# Fitting a helical minibinder to a MobA-like domain

The binder covers a surface of loops, short helices and a bit of strand, where nonpolar side chains lie among arginines and aspartates. The target is a MobA-like NTP transferase domain-containing protein from Halieaceae, and the binder has 67 residues.

Target sequence: MTVGVLLLAAGRSARYGSDKRLARLPAGETLLATVVANVQRSGLPLRVCLRPDDGAARQLLEAQAVSVLPCPDSVLGMGHTIADAIPLLPACWRGVLIALADMPAIQPETFCQVATELVEGAIVVPVWRGRAGHPVAFSRAWFGALANLSGDRGARALIQANPGKCREIAVTDPGILLDIDRPSDLVLY

Starting binder: QKLSESEKKYLQILKQVFLKEKEQYKEENGDDLDSEEYQRIKKEFREILEEMGVDDEEIKEFLKEFQ

Predicted structure:
Amino acid sequence: MTVGVLLLAAGRSARYGSDKRLARLPAGETLLATVVANVQRSGLPLRVCLRPDDGAARQLLEAQAVSVLPCPDSVLGMGHTIADAIPLLPACWRGVLIALADMPAIQPETFCQVATELVEGAIVVPVWRGRAGHPVAFSRAWFGALANLSGDRGARALIQANPGKCREIAVTDPGILLDIDRPSDLVLY
Amino acid sequence: QKLSESEKKYLQILKQVFLKEKEQYKEENGDDLDSEEYQRIKKEFREILEEMGVDDEEIKEFLKEFQ
């Protein structure tokens, strides 16, 4: 059973003041490249959502031989980005992890753990010390609902509407909670 | 006692998680830093640092931004 990662990288970083995905961490790699490398080290298949007009990010990803999905409705919000991407996923995927491109601290092992815990019909949510985080896994049964998402809340609406379908799993990785919001956040890596 | 590079990175991630939680609390509740909820955030961070074997001097340094 194949479970893959859909990495949402189509945002425009308006509040950050520049393209957050291309900001360099102290080790020299961009934020986007760092997140991609973490997913690649998990061994899970990967597809990255980009805006159609996103030449700089596309060049970075093509240099790493990473498969890109065009998400033309990404300007309308994260729900629309997911909805654009889901029909484009490989037919063999029996589930998907929804991951965010601004979370460089999630360990490769966490992606594996979330994917391993996914069962048919379920949503898997990682939890660290009572705090739900990312990535969240959806079995294929949810692909229809994901393809109909709209707005800017991403998949959170599905999670909140379906608590009985959500399996919370304990993880030891606090990185499931940590996104990059400001340039000062980059120095910590 | 000297922390490895991976332990230092993990502690910085922990610090950022709790700082973001503090900032979210302040946005929702103002500057009520004496509240039971705020003190719980600080206490939890301290407990994790103690569980990891961080010495008292370094714990004080990590907690400076929590008052």

All structures and effects on binding described here come from computation, and none has been measured. Each variant is built from the current lead, the best design so far, and compared with it.

## 1. Position 18

Problem: What does Phe18Tyr do in the binder's first helix?

Solution: The variant ranks worse. Either ring lies against the target's Trp128, but binder Ile13 loses target Leu178 and binder Glu44 loses its salt bridge to target Arg129. The hydroxyl may shift the fit, and a new hydrogen bond from binder Gln16 to the target backbone does not compensate.

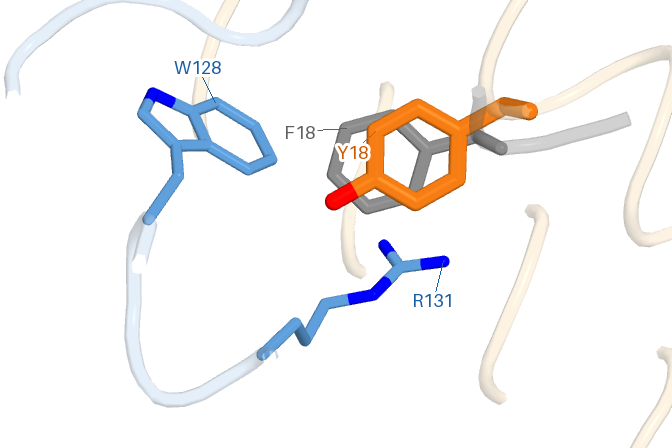
Phe18Tyr beside Trp128 and Arg131, with the old side chain gray, the new one orange and target residues blue. Only one of the repeated predictions is pictured each time, with dashes for its possible hydrogen bonds; the text counts only contacts that most of the models share.

## 2. A charge at position 18

Problem: How does Phe18Glu fare?

Solution: Predicted binding is greatly reduced. Glutamate forms a salt bridge with the target's Arg131 but gives up contact with Trp128. An exposed ion pair is probably a poor trade for covering that large ring.

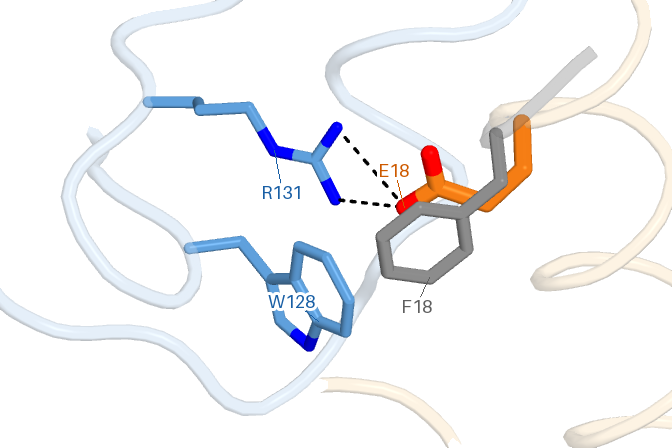
Phe18Glu with target Trp128 and Arg131.

## 3. Position 6

Problem: Does Ser6Lys, early in the first helix, matter?

Solution: The ranking is essentially unchanged. Neither side chain makes lasting contact with the target.

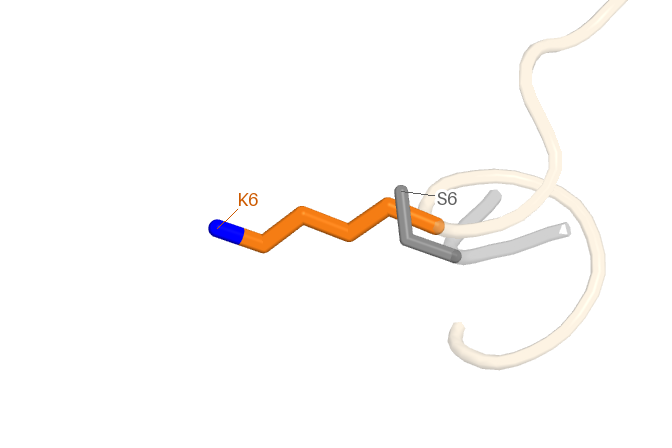
Ser6Lys, with no target residue close enough to draw.

## 4. Positions 20 and 44

Problem: What follows from Lys20Val/Glu44Lys?

Solution: The modelled interface deteriorates sharply, and no reliable binding arrangement emerges. In the current lead, Lys20 pairs with the target's Asp179, Asp181 and Asp185, while Glu44, in the second helix, pairs with Arg129 and Arg131. Losing the first attraction or reversing the second could each be responsible.

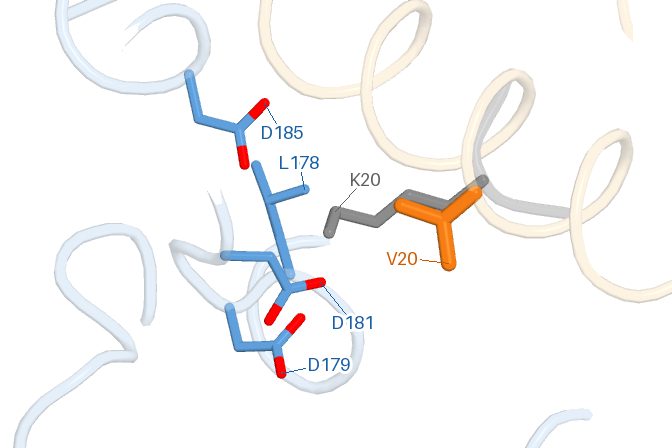
Lys20Val, laid onto the earlier design's pose, with target Leu178, Asp179, Asp181 and Asp185.

## 5. Positions 21 and 44

Problem: And Glu21Asp/Glu44Lys?

Solution: This variant ranks far worse, again without a dependable pose. It shortens an acid that paired with the target's Arg131 and puts a positive charge near the arginines. Glu44Lys, shared with variant 4, is a suspect but is never tested alone.

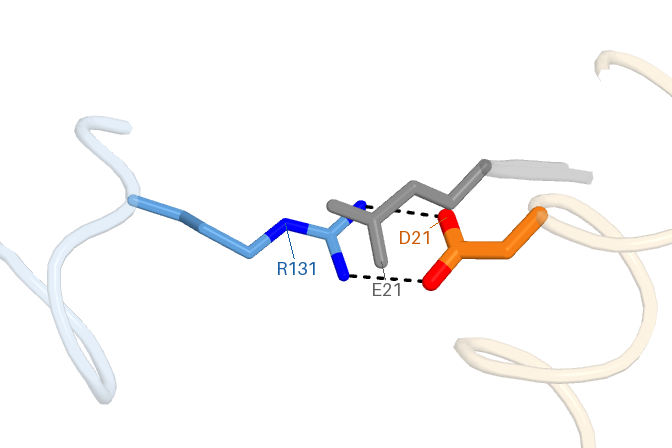
Glu21Asp with target Arg131.

## 6. Positions 16 and 44

Problem: What comes of Gln16Leu/Glu44Asp?

Solution: Predicted binding is improved, and this becomes the current lead. Leu16 keeps glutamine's contacts with the target's Leu178 and Leu188 and adds Tyr189, a nonpolar setting that plausibly suits leucine. Asp44 lets go of Arg129 but rests against Arg131, keeping that salt bridge, and binder Phe18 now touches Arg131 too. The credit cannot be divided between the changes.

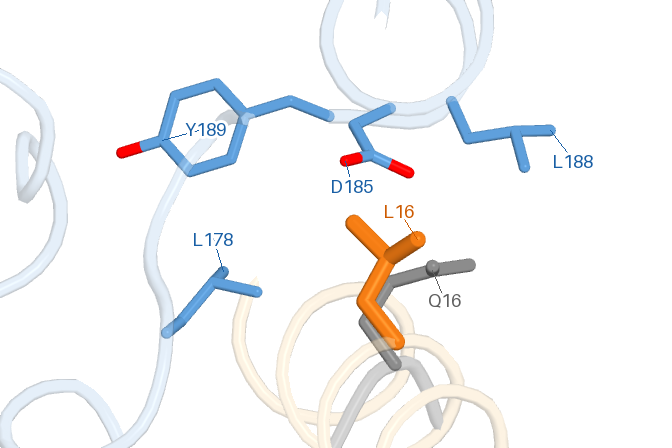
Gln16Leu with target Leu178, Asp185, Leu188 and Tyr189.

## 7. Position 9

Problem: How does Lys9Phe, in the first helix, compare?

Solution: It ranks worse. Both side chains meet the target's Tyr189, and binder Ile13 gains contact there too. The contacts do not explain the decline.

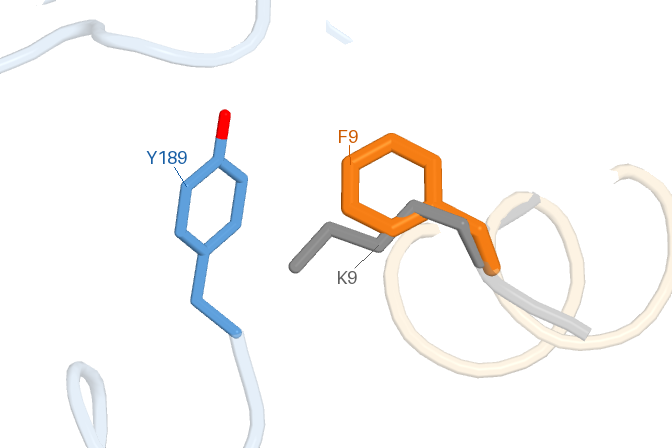
Lys9Phe with target Tyr189.

## 8. Position 10

Problem: What is the effect of Tyr10Gly?

Solution: Predicted binding is reduced. The tyrosine ring lies against the target's Pro174, and glycine leaves no steady contact. Glycine's flexibility may also weaken the first helix.

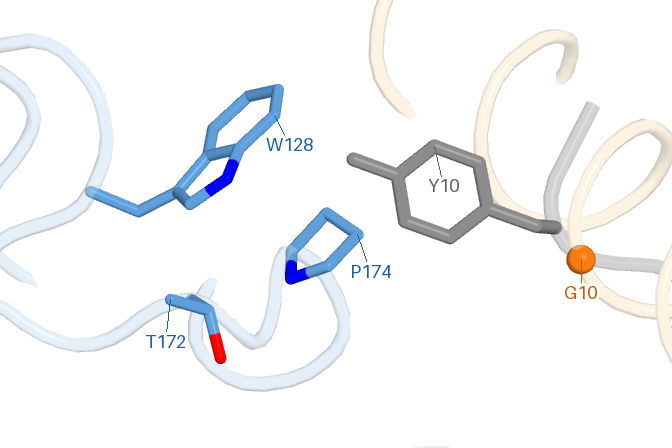
Tyr10Gly with target Trp128, Thr172 and Pro174.

## 9. Position 14

Problem: What happens with Leu14Ala, a turn further along?

Solution: The modelled interface improves, making this the current lead. Alanine still touches the target's Trp128 and Pro174. Binder Tyr10 now rests against Trp128 and hydrogen-bonds to it, while binder Ile13 reaches target Tyr189. The smaller side chain seems to let its neighbours settle closer.

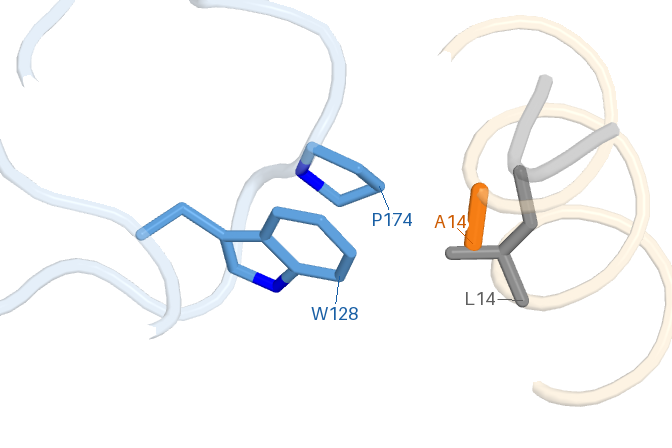
Leu14Ala with target Trp128 and Pro174.

## 10. Positions 18 and 62

Problem: Where does Phe18Tyr/Phe62Leu stand?

Solution: It ranks about level with the current lead. Tyr18 keeps the target's Trp128 but loses Arg131, and the salt bridge from binder Asp44 also goes, at no evident cost. Position 62, in the third helix, makes no steady target contact with either side chain.

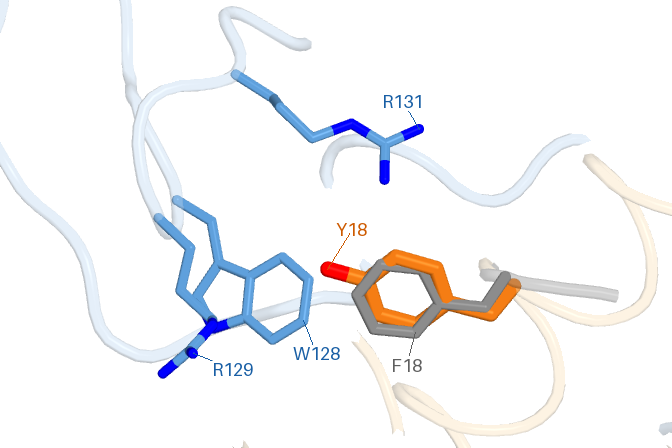
Phe18Tyr with target Trp128, Arg129 and Arg131.

## 11. Positions 13 and 44

Problem: How does the interface respond to Ile13Ser/Asp44Val?

Solution: The modelled interface deteriorates. Ile13 spans the target's Ala105, Pro174, Leu178 and Tyr189, whereas serine reaches only Pro174. Val44 gives up the Arg131 salt bridge and merely grazes Arg129. Since variant 10 tolerates losing that bridge, the lost nonpolar contact is the likelier cause, though it is not isolated.

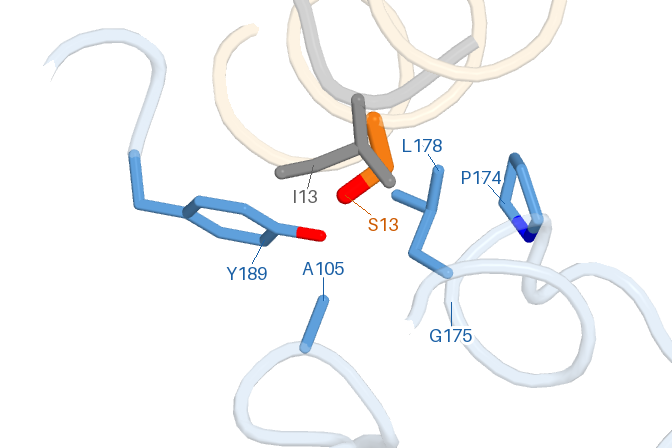
Ile13Ser with target Ala105, Pro174, Leu178 and Tyr189.

## 12. Position 18 on the current lead

Problem: What does Phe18Tyr do alone, now that Ala14, Leu16 and Asp44 are present?

Solution: Predicted binding is about unchanged. As in variant 10, the ring stays on the target's Trp128, while it and binder Asp44 lose their hold on Arg131. The same change ranks worse in variant 1, so its cost appears to depend on the surrounding residues.

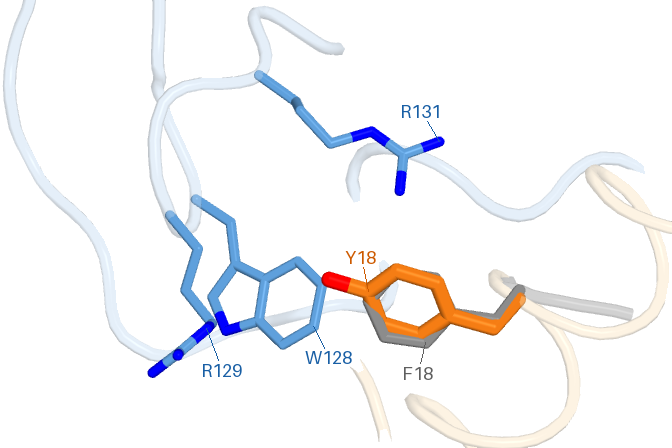
Phe18Tyr with target Trp128, Arg129 and Arg131.

## 13. Positions 10 and 19

Problem: What results from Tyr10Ser/Leu19Trp, both in the first helix?

Solution: The variant ranks worse. Ser10 retains the target's Pro174 but neither touches nor hydrogen-bonds to Trp128. Trp19 reaches target Leu188, where leucine had no steady contact. Variant 8 suggests that losing the tyrosine is costly, but the tryptophan could also contribute.

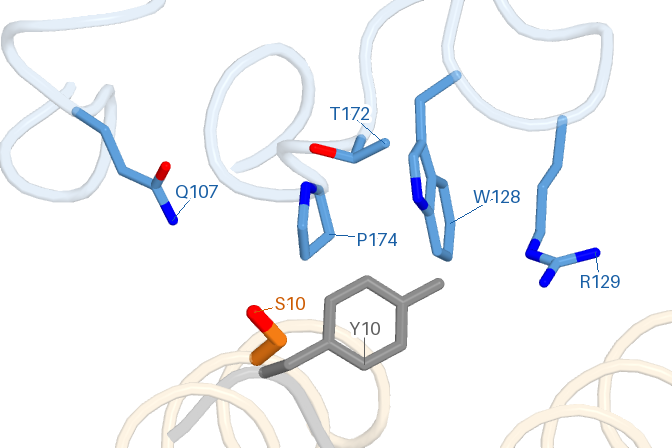
Tyr10Ser with target Trp128, Thr172 and Pro174 among the nearby residues.

## 14. Positions 44 and 48

Problem: How does Asp44Tyr/Ile48Val, in the second helix, turn out?

Solution: The ranking barely moves. Tyr44 replaces the salt bridge to the target's Arg131 with contact from its ring. Val48 keeps isoleucine's contacts with Trp128 and Arg129, and binder Glu47 gains a salt bridge to Arg129.

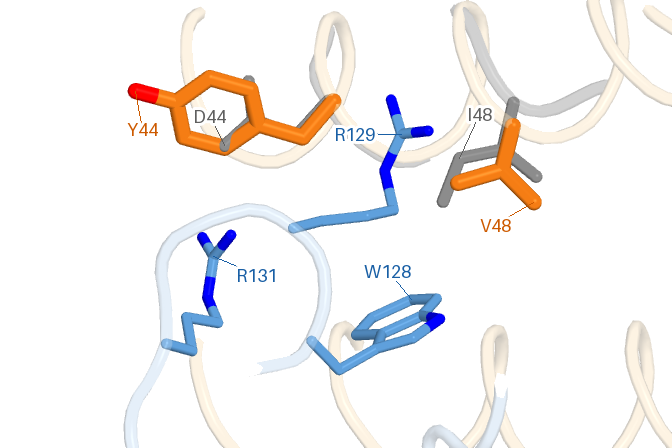
Asp44Tyr/Ile48Val with target Trp128, Arg129 and Arg131.

## 15. Position 48

Problem: And Ile48Val by itself?

Solution: The modelled interface holds steady. The target's Trp128 and Arg129 remain in contact, and the bridge from binder Glu47 reappears. Together with variant 14, this suggests that position 44 need not be acidic.

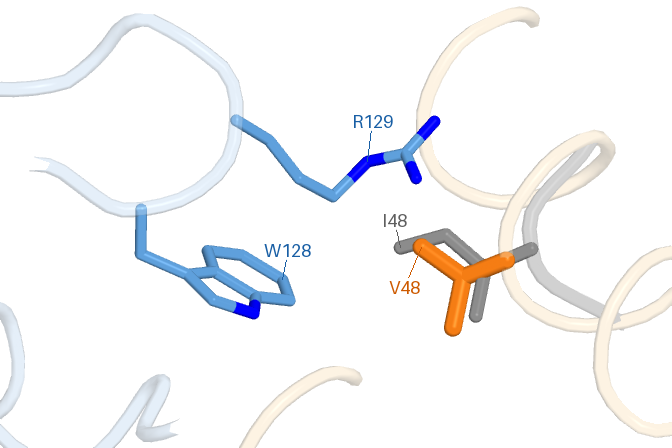
Ile48Val with target Trp128 and Arg129.

## 16. Positions 14 and 40

Problem: What does Ala14Phe/Arg40Asp bring?

Solution: Predicted binding is sharply reduced. Phe14 touches the target's Trp128 but loses Pro174, while binder Val17 loses Pro174 and binder Phe18 loses Trp128. Asp40, in the second helix, removes a positive charge near target Arg131 but makes no steady contact. Crowding at position 14 would fit variant 9, although Arg40Asp cannot be ruled out.

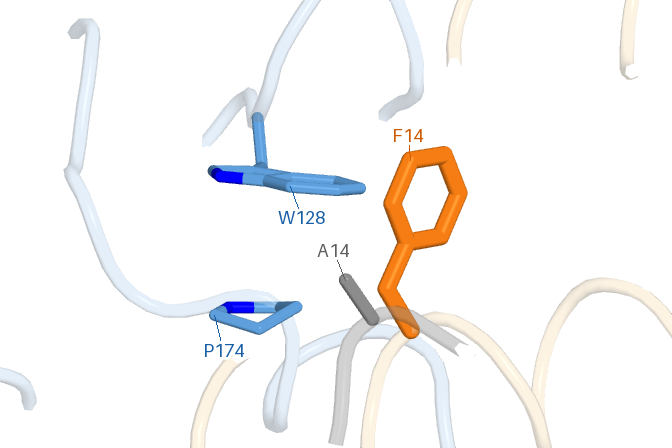
Ala14Phe with target Trp128 and Pro174.

## 17. Position 60

Problem: Does Lys60Gln, in the third helix, have an effect?

Solution: Predicted binding stays much the same. Neither residue engages the target steadily.

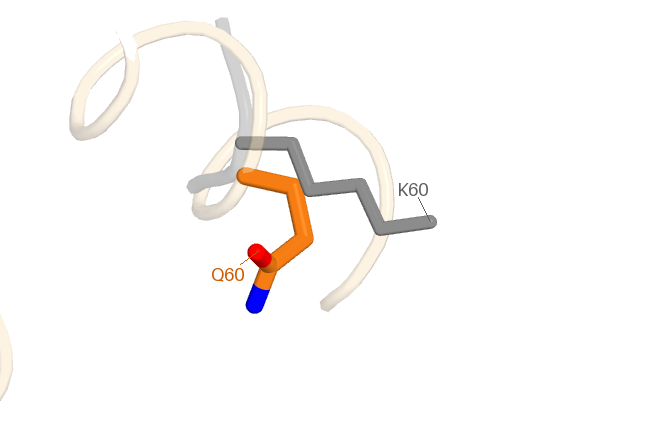
Lys60Gln, with no target residue near enough to draw.

## 18. Another side chain at position 48

Problem: How does Ile48Leu compare?

Solution: It ranks about the same. Leucine, like isoleucine and valine, lies against the target's Trp128 and Arg129, so the exact branching seems unimportant.

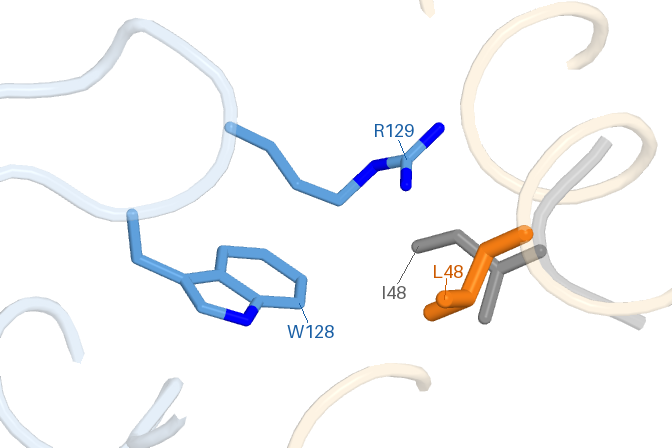
Ile48Leu with target Trp128 and Arg129.

## The resulting design

The best design overall is variant 9, carrying Leu14Ala/Gln16Leu/Glu44Asp. It ranks better than the start, and its interface is predicted with confidence.

Final binder: QKLSESEKKYLQIAKLVFLKEKEQYKEENGDDLDSEEYQRIKKDFREILEEMGVDDEEIKEFLKEFQ

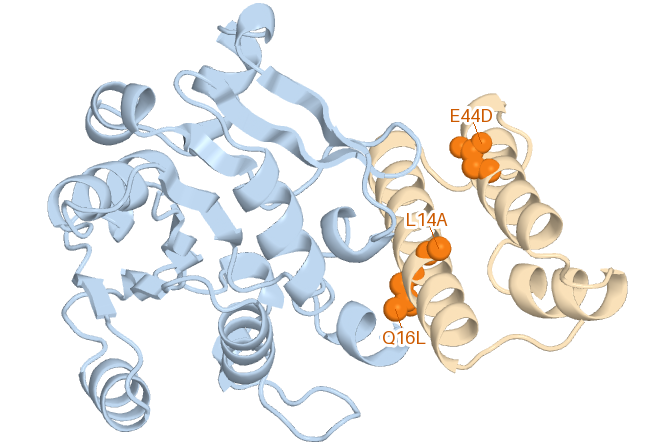
The final complex, with the target pale blue, the binder pale orange and side chains that differ from the start as orange spheres.

## What this target wants

The predictions favor a first helix that fits closely over the target's nonpolar patch. On the binder, that means tyrosine at 10 and a small alanine at 14, both against Trp128 and Pro174, and an aromatic ring at 18 over Trp128. Ile13, Leu16 and Val17 cover the region running from target Pro174 and Leu178 to Leu188 and Tyr189, though the first two are changed only in pairs and the valine is never varied.

Complementary charges border this patch. Binder Lys20 meets target Asp179, Asp181 and Asp185, while binder Glu21 and Asp44 meet Arg131. Binder Glu27 and Glu51, neither tested, pair with target Arg182 and Arg129. Position 44 also appears to accept tyrosine, position 48 takes isoleucine, valine or leucine, and the changes tried at 6, 60 and 62 make little difference.

The predictions argue against glutamate at 18, phenylalanine at 9 and removing the ring at 10. With less certainty, because the changes come in pairs, they also disfavor a bulky ring at 14, serine at 13, losing Lys20, shortening Glu21 and placing lysine at 44 beside the target's arginines.